# Reading a nanobody's interface with a DUF982 protein

The target, a DUF982 domain-containing protein from Hyphomicrobiales: MQQQDRPEASQIVWLTPVDLHIEGQGHRILRGPCDALCYLVHEWSSIHGLYYERAKQSCIEALHHTRCAEEARRDVLSAVEHSADQTSH

The starting nanobody: QVQLQESGGGSVQPGGSLTLSCAASGYGLEFLTFGWFRQAPGKENEGVAAIDRLLGTTTYADSVKGRFTISRDNAKDTVYLRMNSLKPEDTAIYYCASVPMNRDIFREPQYWGQGTQVTVSS

Folding the sequences together gives this model.
């Protein structure tokens, strides 16, 4: 018989999900650090700069309960903002 | 992309033991959940055990609890299923599978191995 429980890591959620607007694809919703990690690892197309590495590490730490989940949320937003800013010069 | 390759299948008498291995290669392995499934002749595929690589959390089907143990060796990118006290009902093709860690492996497995036969003859 199949188990249908949510993964333990996905139980950590942010007060407000991160809503990413991807042109031509609509909204990508990240509900917490686990969703964000999977996005950063499997869906990220920009370079892996310092903001990216900080966001990834913060999400890992949030899943291990050694960093506040809302702090990881801020780091994810900073990584997204920095990657979009590549074209503002 | 993730590739999975099972090994360790074979024939054993009831009460015997086998250990299956699943070697993984590809990108993002540390952020995957890995699991074992089995399909006996004429039956639907069923989940057997799973392990989250990052956190090490394990899950087992009720039918195998206490007899089977899933484990990982992260240095070798390999997941194991140690099967003890084997019964004829455990005869099946065993498949390794994986999925991003934010998904339920038993509902949405994404990557599959080719399977390895386990036969427990009475």
């Amino acid at each position: 018989m199949q188990q249908q429980d949510r993964p333990e890591a996905s139980q950590i959620v942010w007060l407000t999900p991160v809503d990413l607007h991807i042109e031509g694809q609509g909204h990508r919703i990240l509900r917490g650090p686990c969703d964000a990690l999977c996005y950063l690892v499997h869906e990220w197309s920009s370079i892996h700069g310092l903001y990216y590495e900080r966001a990834k590490q913060s999400c890992i730490e949030a899943l291990h309960h050694t960093r506040c989940a809302e702090e990881a949320r801020r780091d994810v937003l900073s990584a997204v903002e920095h990657s979009a800013d590549q074209t503002s010069h | 992309q993730v590739q999975l390759q099972e090994s360790g299948g074979g024939s054993v008498q009831p009460g015997g033991s086998l250990t299956l291995s699943c070697a993984a290669s590809g990108y993002g392995l540390e952020f995957l959940t890995f699991g074992w499934f089995r399909q006996a002749p004429g039956k639907e595929n069923e989940g057997v055990a799973a392990i989250d690589r990052l956190l090490g959390t394990t899950t087992y089907a009720d039918s195998v609890k206490g007899r089977f143990t899933i484990s990982r060796d992260n240095a070798k990118d390999t997941v194991y299923l140690r099967m003890n006290s084997l019964k004829p009902e455990d005869t099946a093709i065993y498949y390794c599978a994986s999925v991003p860690m934010n998904r339920d492996i038993f509902r949405e497995p994404q990557y599959w191995g080719q399977g390895t036969q386990v036969t427990v003859s009475s």

The site is mostly helical, including target residues Ala9, Cys34, Asp35, Leu37, Cys38, Val41, His42, Ile60 and His64. Numbering is sequential along each chain, without an antibody scheme. All structures and outcomes come from comparing computer predictions, not from measurements.

Each variant is compared with the template, the best design so far. Swapped residues are the binder's, and their contact partners are the target's.

## F31W + I105V

In CDR1, Phe31 rests against Leu37, Val41 and Ile60; in CDR3, Ile105 has no lasting contact. Does F31W + I105V push predicted affinity up or down?

Down, sharply. No reliable pose emerges; tryptophan may be too bulky for this hydrophobic patch.

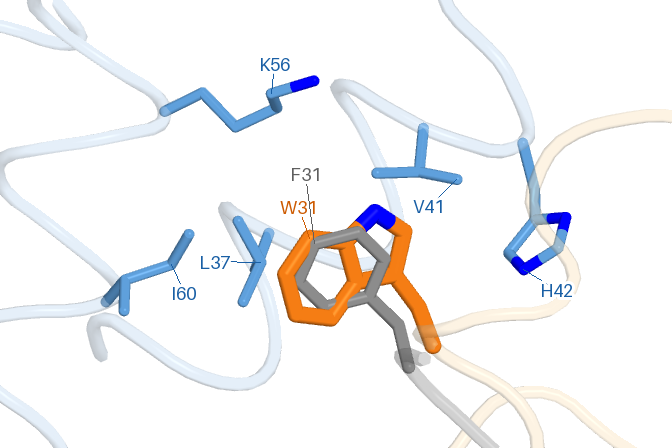
F31W near Leu37, Val41 and Ile60, with the old side chain gray, the new one orange and target residues blue. Dashes in these pictures mark polar contacts in a single prediction; the text goes by what most predictions agree on, which may be fewer bonds.

## L32W + D52M

Leu32 (CDR1) grazes His42, while Asp52 (CDR2) has no steady partner. Would you expect L32W + D52M to bind less well?

No, better binding is predicted, and this becomes the template. Trp32 packs against His42 and Met52 against Ala9, so added nonpolar contact may help. As the pose shifts, binder Met101 gains Leu37, though binder Thr57 loses its hydrogen bond to Glu8 and binder Pro100 leaves His42.

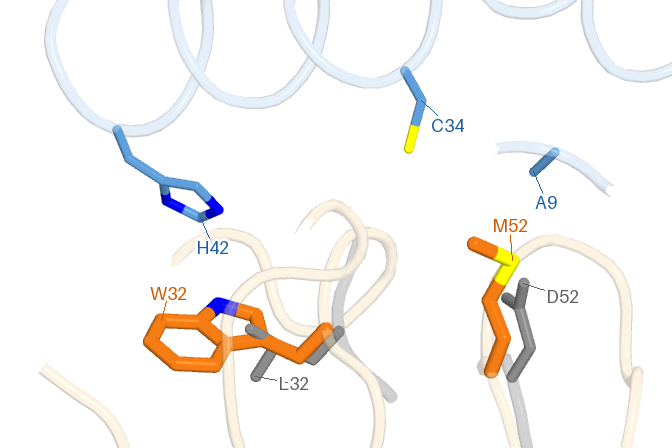
L32W + D52M with Ala9, Cys34 and His42.

## M52F + M101F

Met52 touches Ala9, and Met101 (CDR3) lies against Cys34, Leu37 and Cys38. Does M52F + M101F weaken modelled binding?

Yes, greatly, leaving no trustworthy pose. Rigid rings may not fit where flexible methionines do.

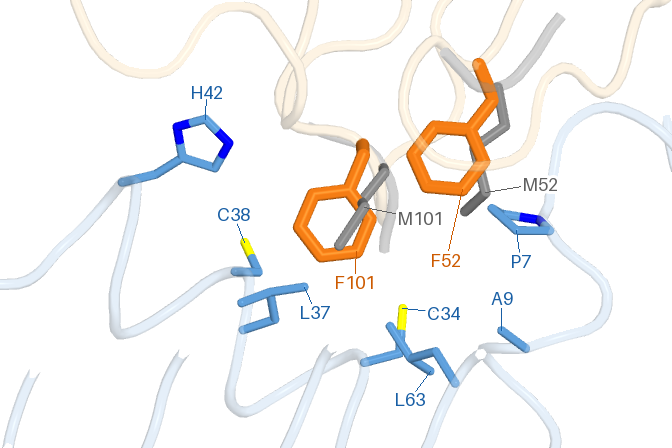
M52F + M101F near Ala9, Cys34, Leu37 and Cys38.

## G28D + N102V

Gly28 (CDR1) brushes Val41 and His42. Asn102 (CDR3) sits against Cys34, Asp35 and Cys38, hydrogen-bonding to Asp35. Does G28D + N102V improve or worsen predicted binding?

It worsens it considerably. Asp28 meets Val41, but Val102 keeps only the cysteines, and binder Met101 loses Cys38. Valine's side chain cannot hydrogen-bond to Asp35, a plausible cost.

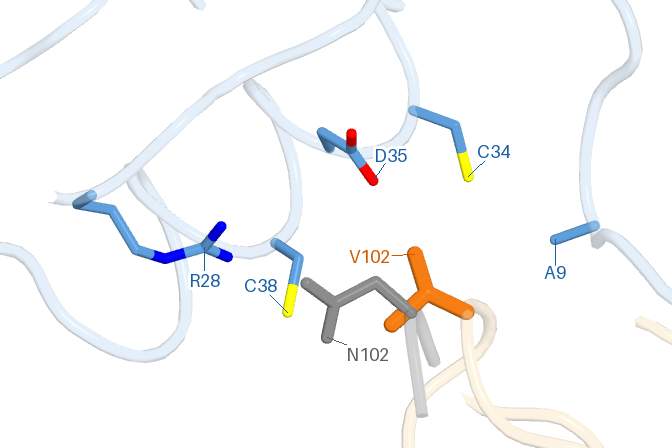
N102V beside Cys34, Asp35 and Cys38.

## W32G + M101W

Trp32 leans on His42, and Met101 on Cys34, Leu37 and Cys38. Is predicted binding lost with W32G + M101W?

Yes, it falls steeply, with no dependable pose. Glycine removes a packing side chain, while tryptophan may crowd the helix.

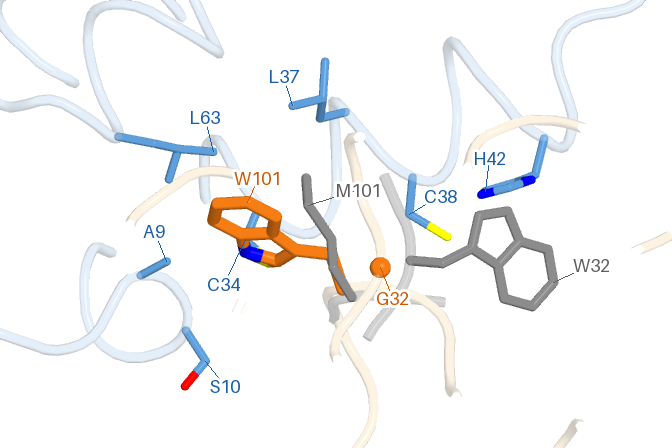
W32G + M101W near Cys34, Leu37, Cys38 and His42.

## L54M + N102W

Leu54 (CDR2) contacts His64, and Asn102 bonds to Asp35. Is L54M + N102W likely to reinforce the interaction?

No, it is predicted to undermine it badly, and the pose is uncertain. A large indole probably cannot reproduce the small amide's fit.

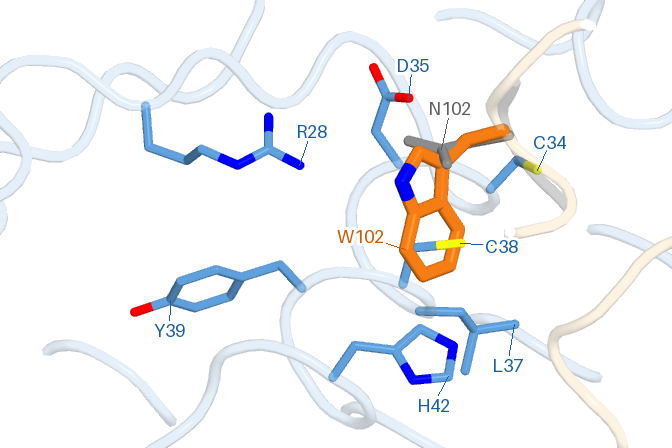
N102W near Cys34, Asp35 and Cys38, overlaid on the template's pose.

## G28K + F31I

Gly28 skims Val41 and His42; Phe31 now touches Leu37, Val41, Lys56 and Ile60. Which way does G28K + F31I move computed affinity?

Far down. In a shifted pose, Lys28 reaches Val41 but approaches Lys56, which may repel it. Ile31 trades Lys56 and Ile60 for His42, and the binder's CDR3 loses some packing against Asp35 and Cys38.

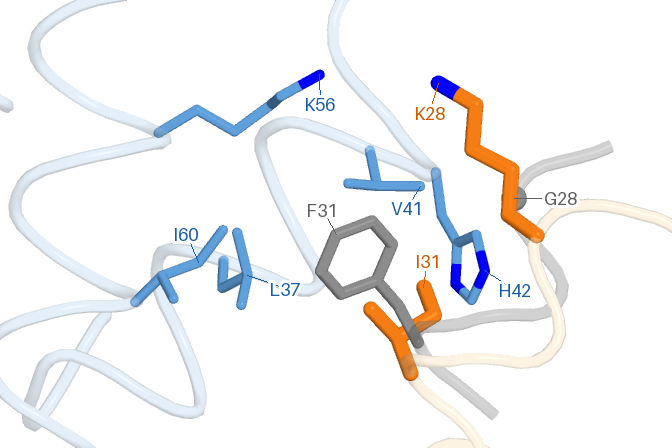
G28K + F31I with Leu37, Val41, His42, Lys56 and Ile60.

## F31M + L55H

Phe31 covers the patch around Val41, and Leu55 (CDR2) meets Ala9, Leu63 and His64. Should we anticipate weaker binding from F31M + L55H?

Yes, much weaker binding is expected, without a settled pose. Losing the flat ring, or putting polar histidine against Leu63, could be responsible.

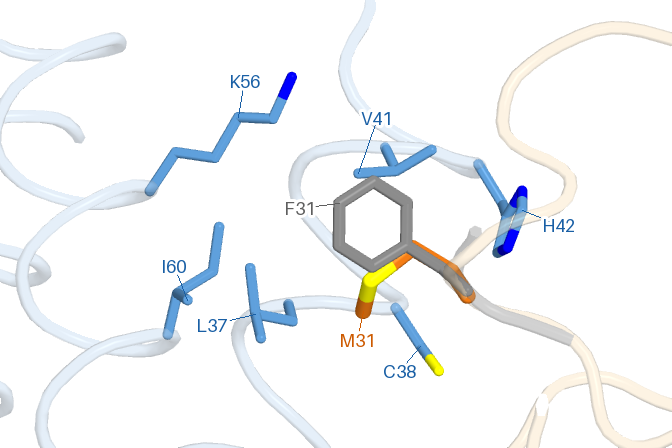
F31M near Leu37, Val41 and Ile60, overlaid on the template's pose.

## L54T + L55T

Both leucines touch His64, and Leu55 also reaches Ala9 and Leu63. Does L54T + L55T weaken predicted binding?

Yes, severely, and no convincing pose is found. Shorter, more polar threonines probably cover this surface poorly.

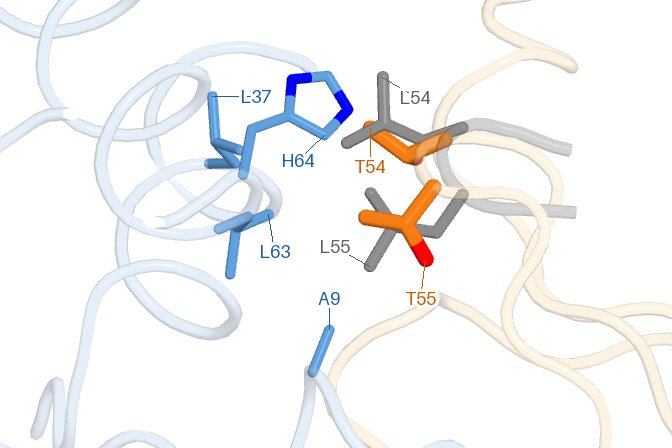
L54T + L55T near Ala9, Leu63 and His64.

## Y27I + L54Y

Tyr27 (CDR1) lightly touches Val41 and His48, while Leu54 rests on His64. Can you tell whether Y27I + L54Y improves or worsens modelled binding?

It worsens it greatly. With no reliable pose, contacts cannot show which swap matters.

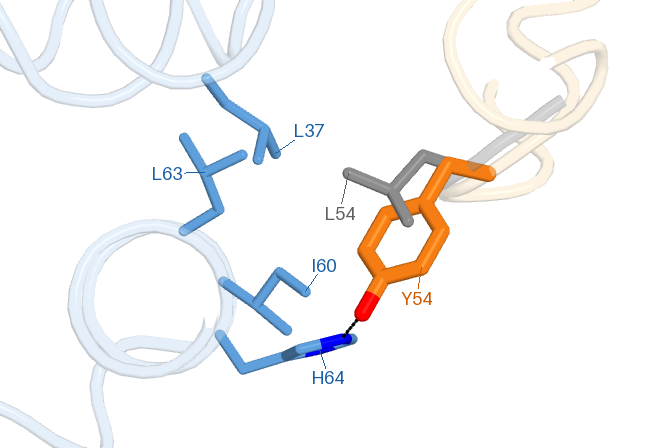
L54Y near Ile60, Leu63 and His64.

## W32Y + M101L

Trp32 contacts His42, and Met101 spans Cys34, Leu37 and Cys38. Does W32Y + M101L cost the design predicted binding?

Yes, it declines. The pose shifts and Tyr32 keeps His42, but Leu101 loses Leu37. Branched leucine may lack methionine's reach.

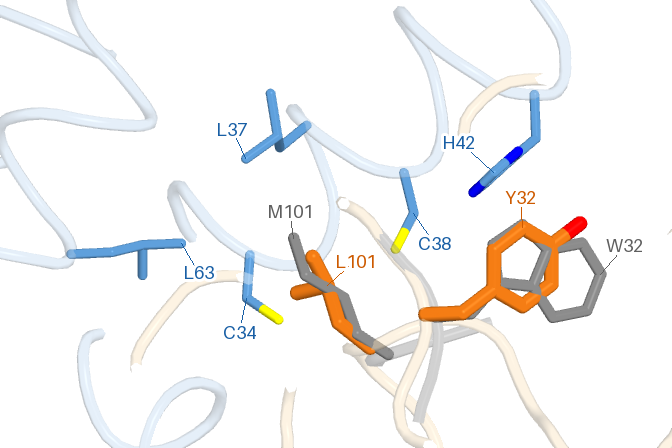
W32Y + M101L with Cys34, Leu37, Cys38 and His42.

## T57L + N102Y

Thr57 (CDR2) has no consistent contact here, whereas Asn102 hydrogen-bonds to Asp35. Is the modelled interaction reinforced by T57L + N102Y?

No, it is heavily undermined, with no credible pose. Tyrosine can donate a hydrogen bond, but is probably too long for this one.

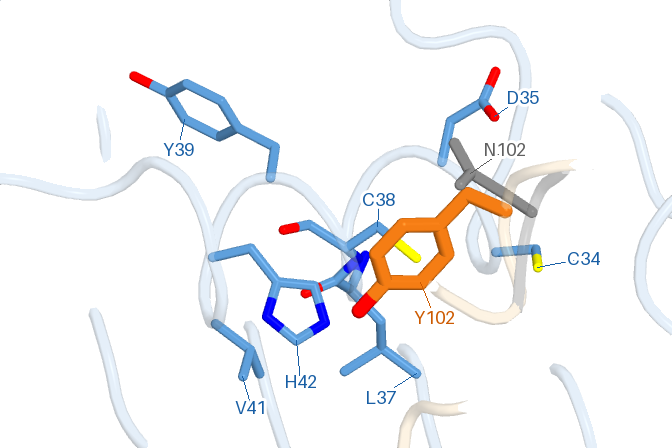
N102Y near Cys34, Asp35 and Cys38, overlaid on the template's pose.

## F31W + P100V

Phe31 lies across the Val41 patch, and Pro100 (CDR3) just reaches Cys38. In your view, does F31W + P100V raise or lower predicted affinity?

It lowers it sharply, leaving the pose unresolved. Both F31W variants fare poorly, suggesting crowding, though losing proline could also loosen CDR3.

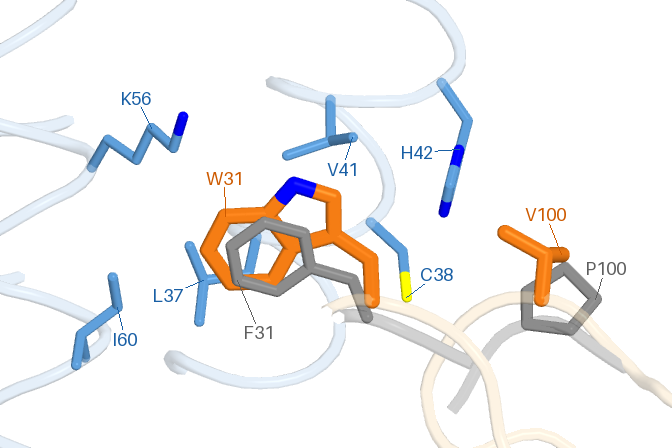
F31W + P100V near Cys38, Val41 and Ile60, overlaid on the template's pose.

## F31N + L54W

Phe31 contacts Leu37, Val41, Lys56 and Ile60, and Leu54 contacts His64. Would you expect F31N + L54W to bind less well?

Yes, far weaker binding is predicted, with no firm pose. Polar asparagine seems ill suited to a largely hydrophobic patch, and tryptophan may fit awkwardly beside His64.

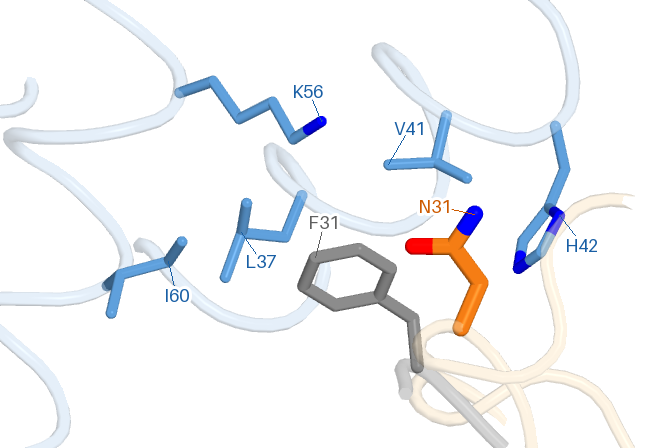
F31N near Leu37, Val41 and Ile60, overlaid on the template's pose.

## W32M + M101L

Trp32 sits against His42, and Met101 against Cys34, Leu37 and Cys38. Does W32M + M101L weaken computed binding?

Yes, it does. The pose moves, Met32 has no steady partner, and binder Pro100 picks up His42. Leu101 again misses Leu37, which may be the shared weakness of the M101L variants.

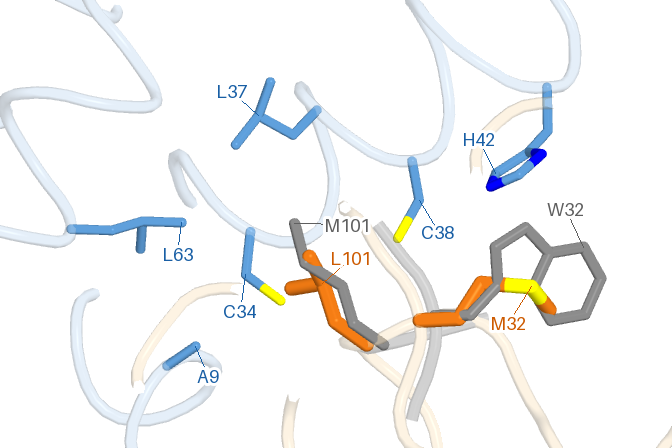
W32M + M101L with Cys34, Leu37, Cys38 and His42.

## W32M + R53V

Trp32 packs against His42, while Arg53 (CDR2) makes no lasting contact. Does W32M + R53V improve or worsen predicted binding?

It improves it, and this becomes the template. Met32 only grazes His42, binder Pro100 now packs there, and Val53 has no steady partner, so contacts do not readily explain the gain. The contrast with W32M + M101L suggests that keeping Met101, gaining Val53, or both, matters.

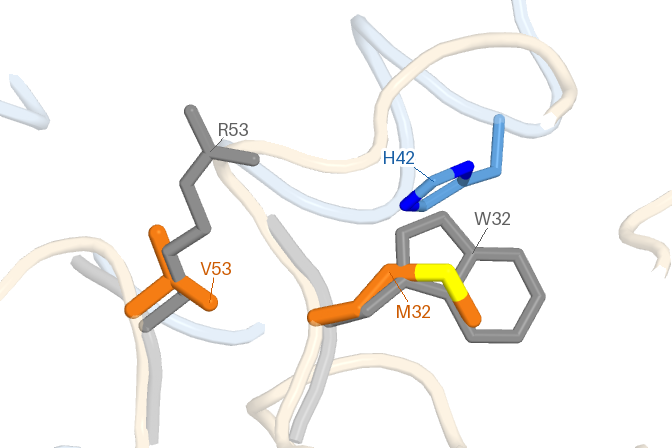
W32M + R53V with His42.

## T57R + R103P

Thr57 brushes Glu8, and Arg103 (CDR3) brushes Pro7. Is modelled binding lost with T57R + R103P?

Yes, it drops steeply, and no reliable pose remains. Such light contacts explain little, but proline might distort the backbone next to binder Asn102.

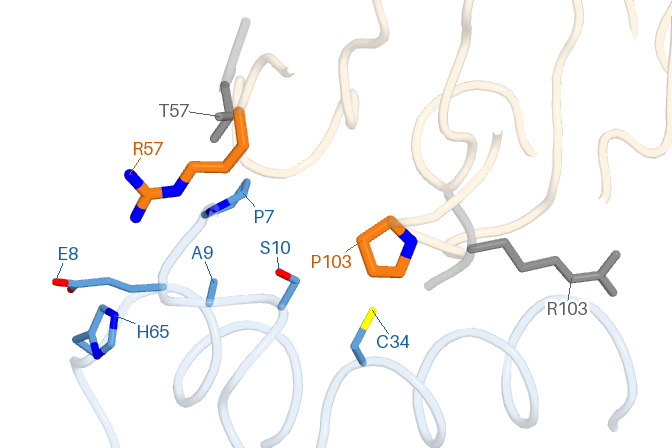
T57R + R103P near Pro7, Glu8 and Ala9.

## L54V + N102G

Leu54 touches His64, and Asn102 engages Cys34, Asp35 and Cys38. Is L54V + N102G likely to strengthen the interaction?

No, a large loss is predicted, with the pose undetermined. Glycine removes the amide that bonds to Asp35, and valine may fall short of His64.

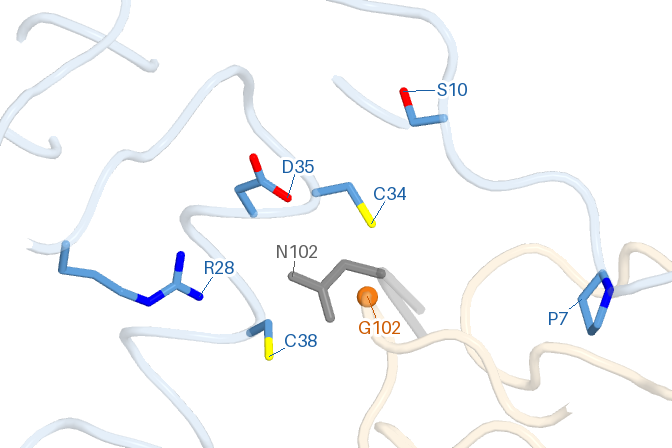
N102G near Cys34, Asp35 and Cys38.

## L54E + L55Y

Leu54 rests on His64, and Leu55 on Leu63 and His64. Does L54E + L55Y send predicted affinity up or down?

Down, by a lot. Glu54 touches and hydrogen-bonds to His64, and Tyr55 adds Ala9, but the pose shifts and binder Met101 loses Cys38. Local gains may come at the expense of the overall fit.

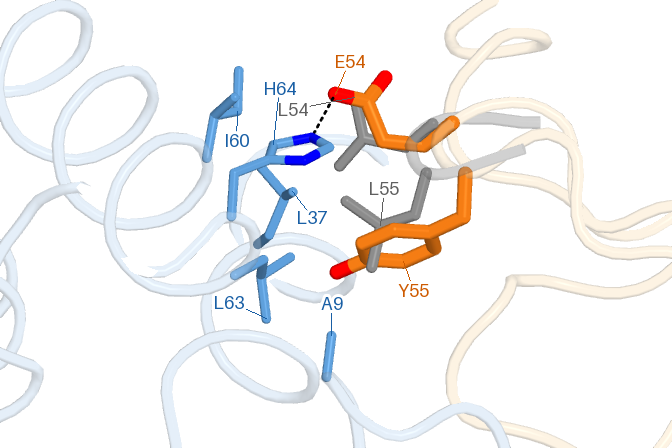
L54E + L55Y with Ala9, Leu63 and His64.

## What this target wants from a binder

The best design carries L32M + D52M + R53V and is predicted to bind far better than the start, with moderate confidence in its interface.

Its sequence: QVQLQESGGGSVQPGGSLTLSCAASGYGLEFMTFGWFRQAPGKENEGVAAIMVLLGTTTYADSVKGRFTISRDNAKDTVYLRMNSLKPEDTAIYYCASVPMNRDIFREPQYWGQGTQVTVSS

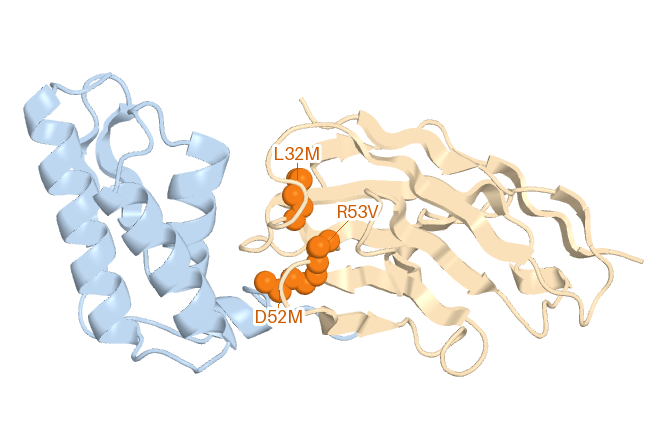
The final complex, with the target pale blue, the binder pale orange and side chains that differ from the start as orange spheres.

Because swaps come in pairs, individual preferences are inferences. In CDR1, the predictions favor a medium-sized aromatic, Phe31, over target Leu37, Val41, Lys56 and Ile60, with Tyr27 also against Val41. Position 32 need not be aromatic. In CDR2 they favor nonpolar, aliphatic side chains: Met52 against target Ala9, and Leu54 and Leu55 around target Leu63 and His64.

In CDR3 they favor Pro100 against target His42, flexible Met101 across target Cys34, Leu37 and Cys38, and small, polar Asn102 hydrogen-bonding to target Asp35. Binder Arg107 adds a modelled salt bridge to target Asp5, though no swap tests it.

The predictions argue against replacing binder positions 31, 54, 55, 101 or 102, especially with bulkier rings, and against charged side chains at position 28. Both gains involve introducing a nonpolar residue at a charged CDR2 position without steady contacts, while leaving those main anchors intact.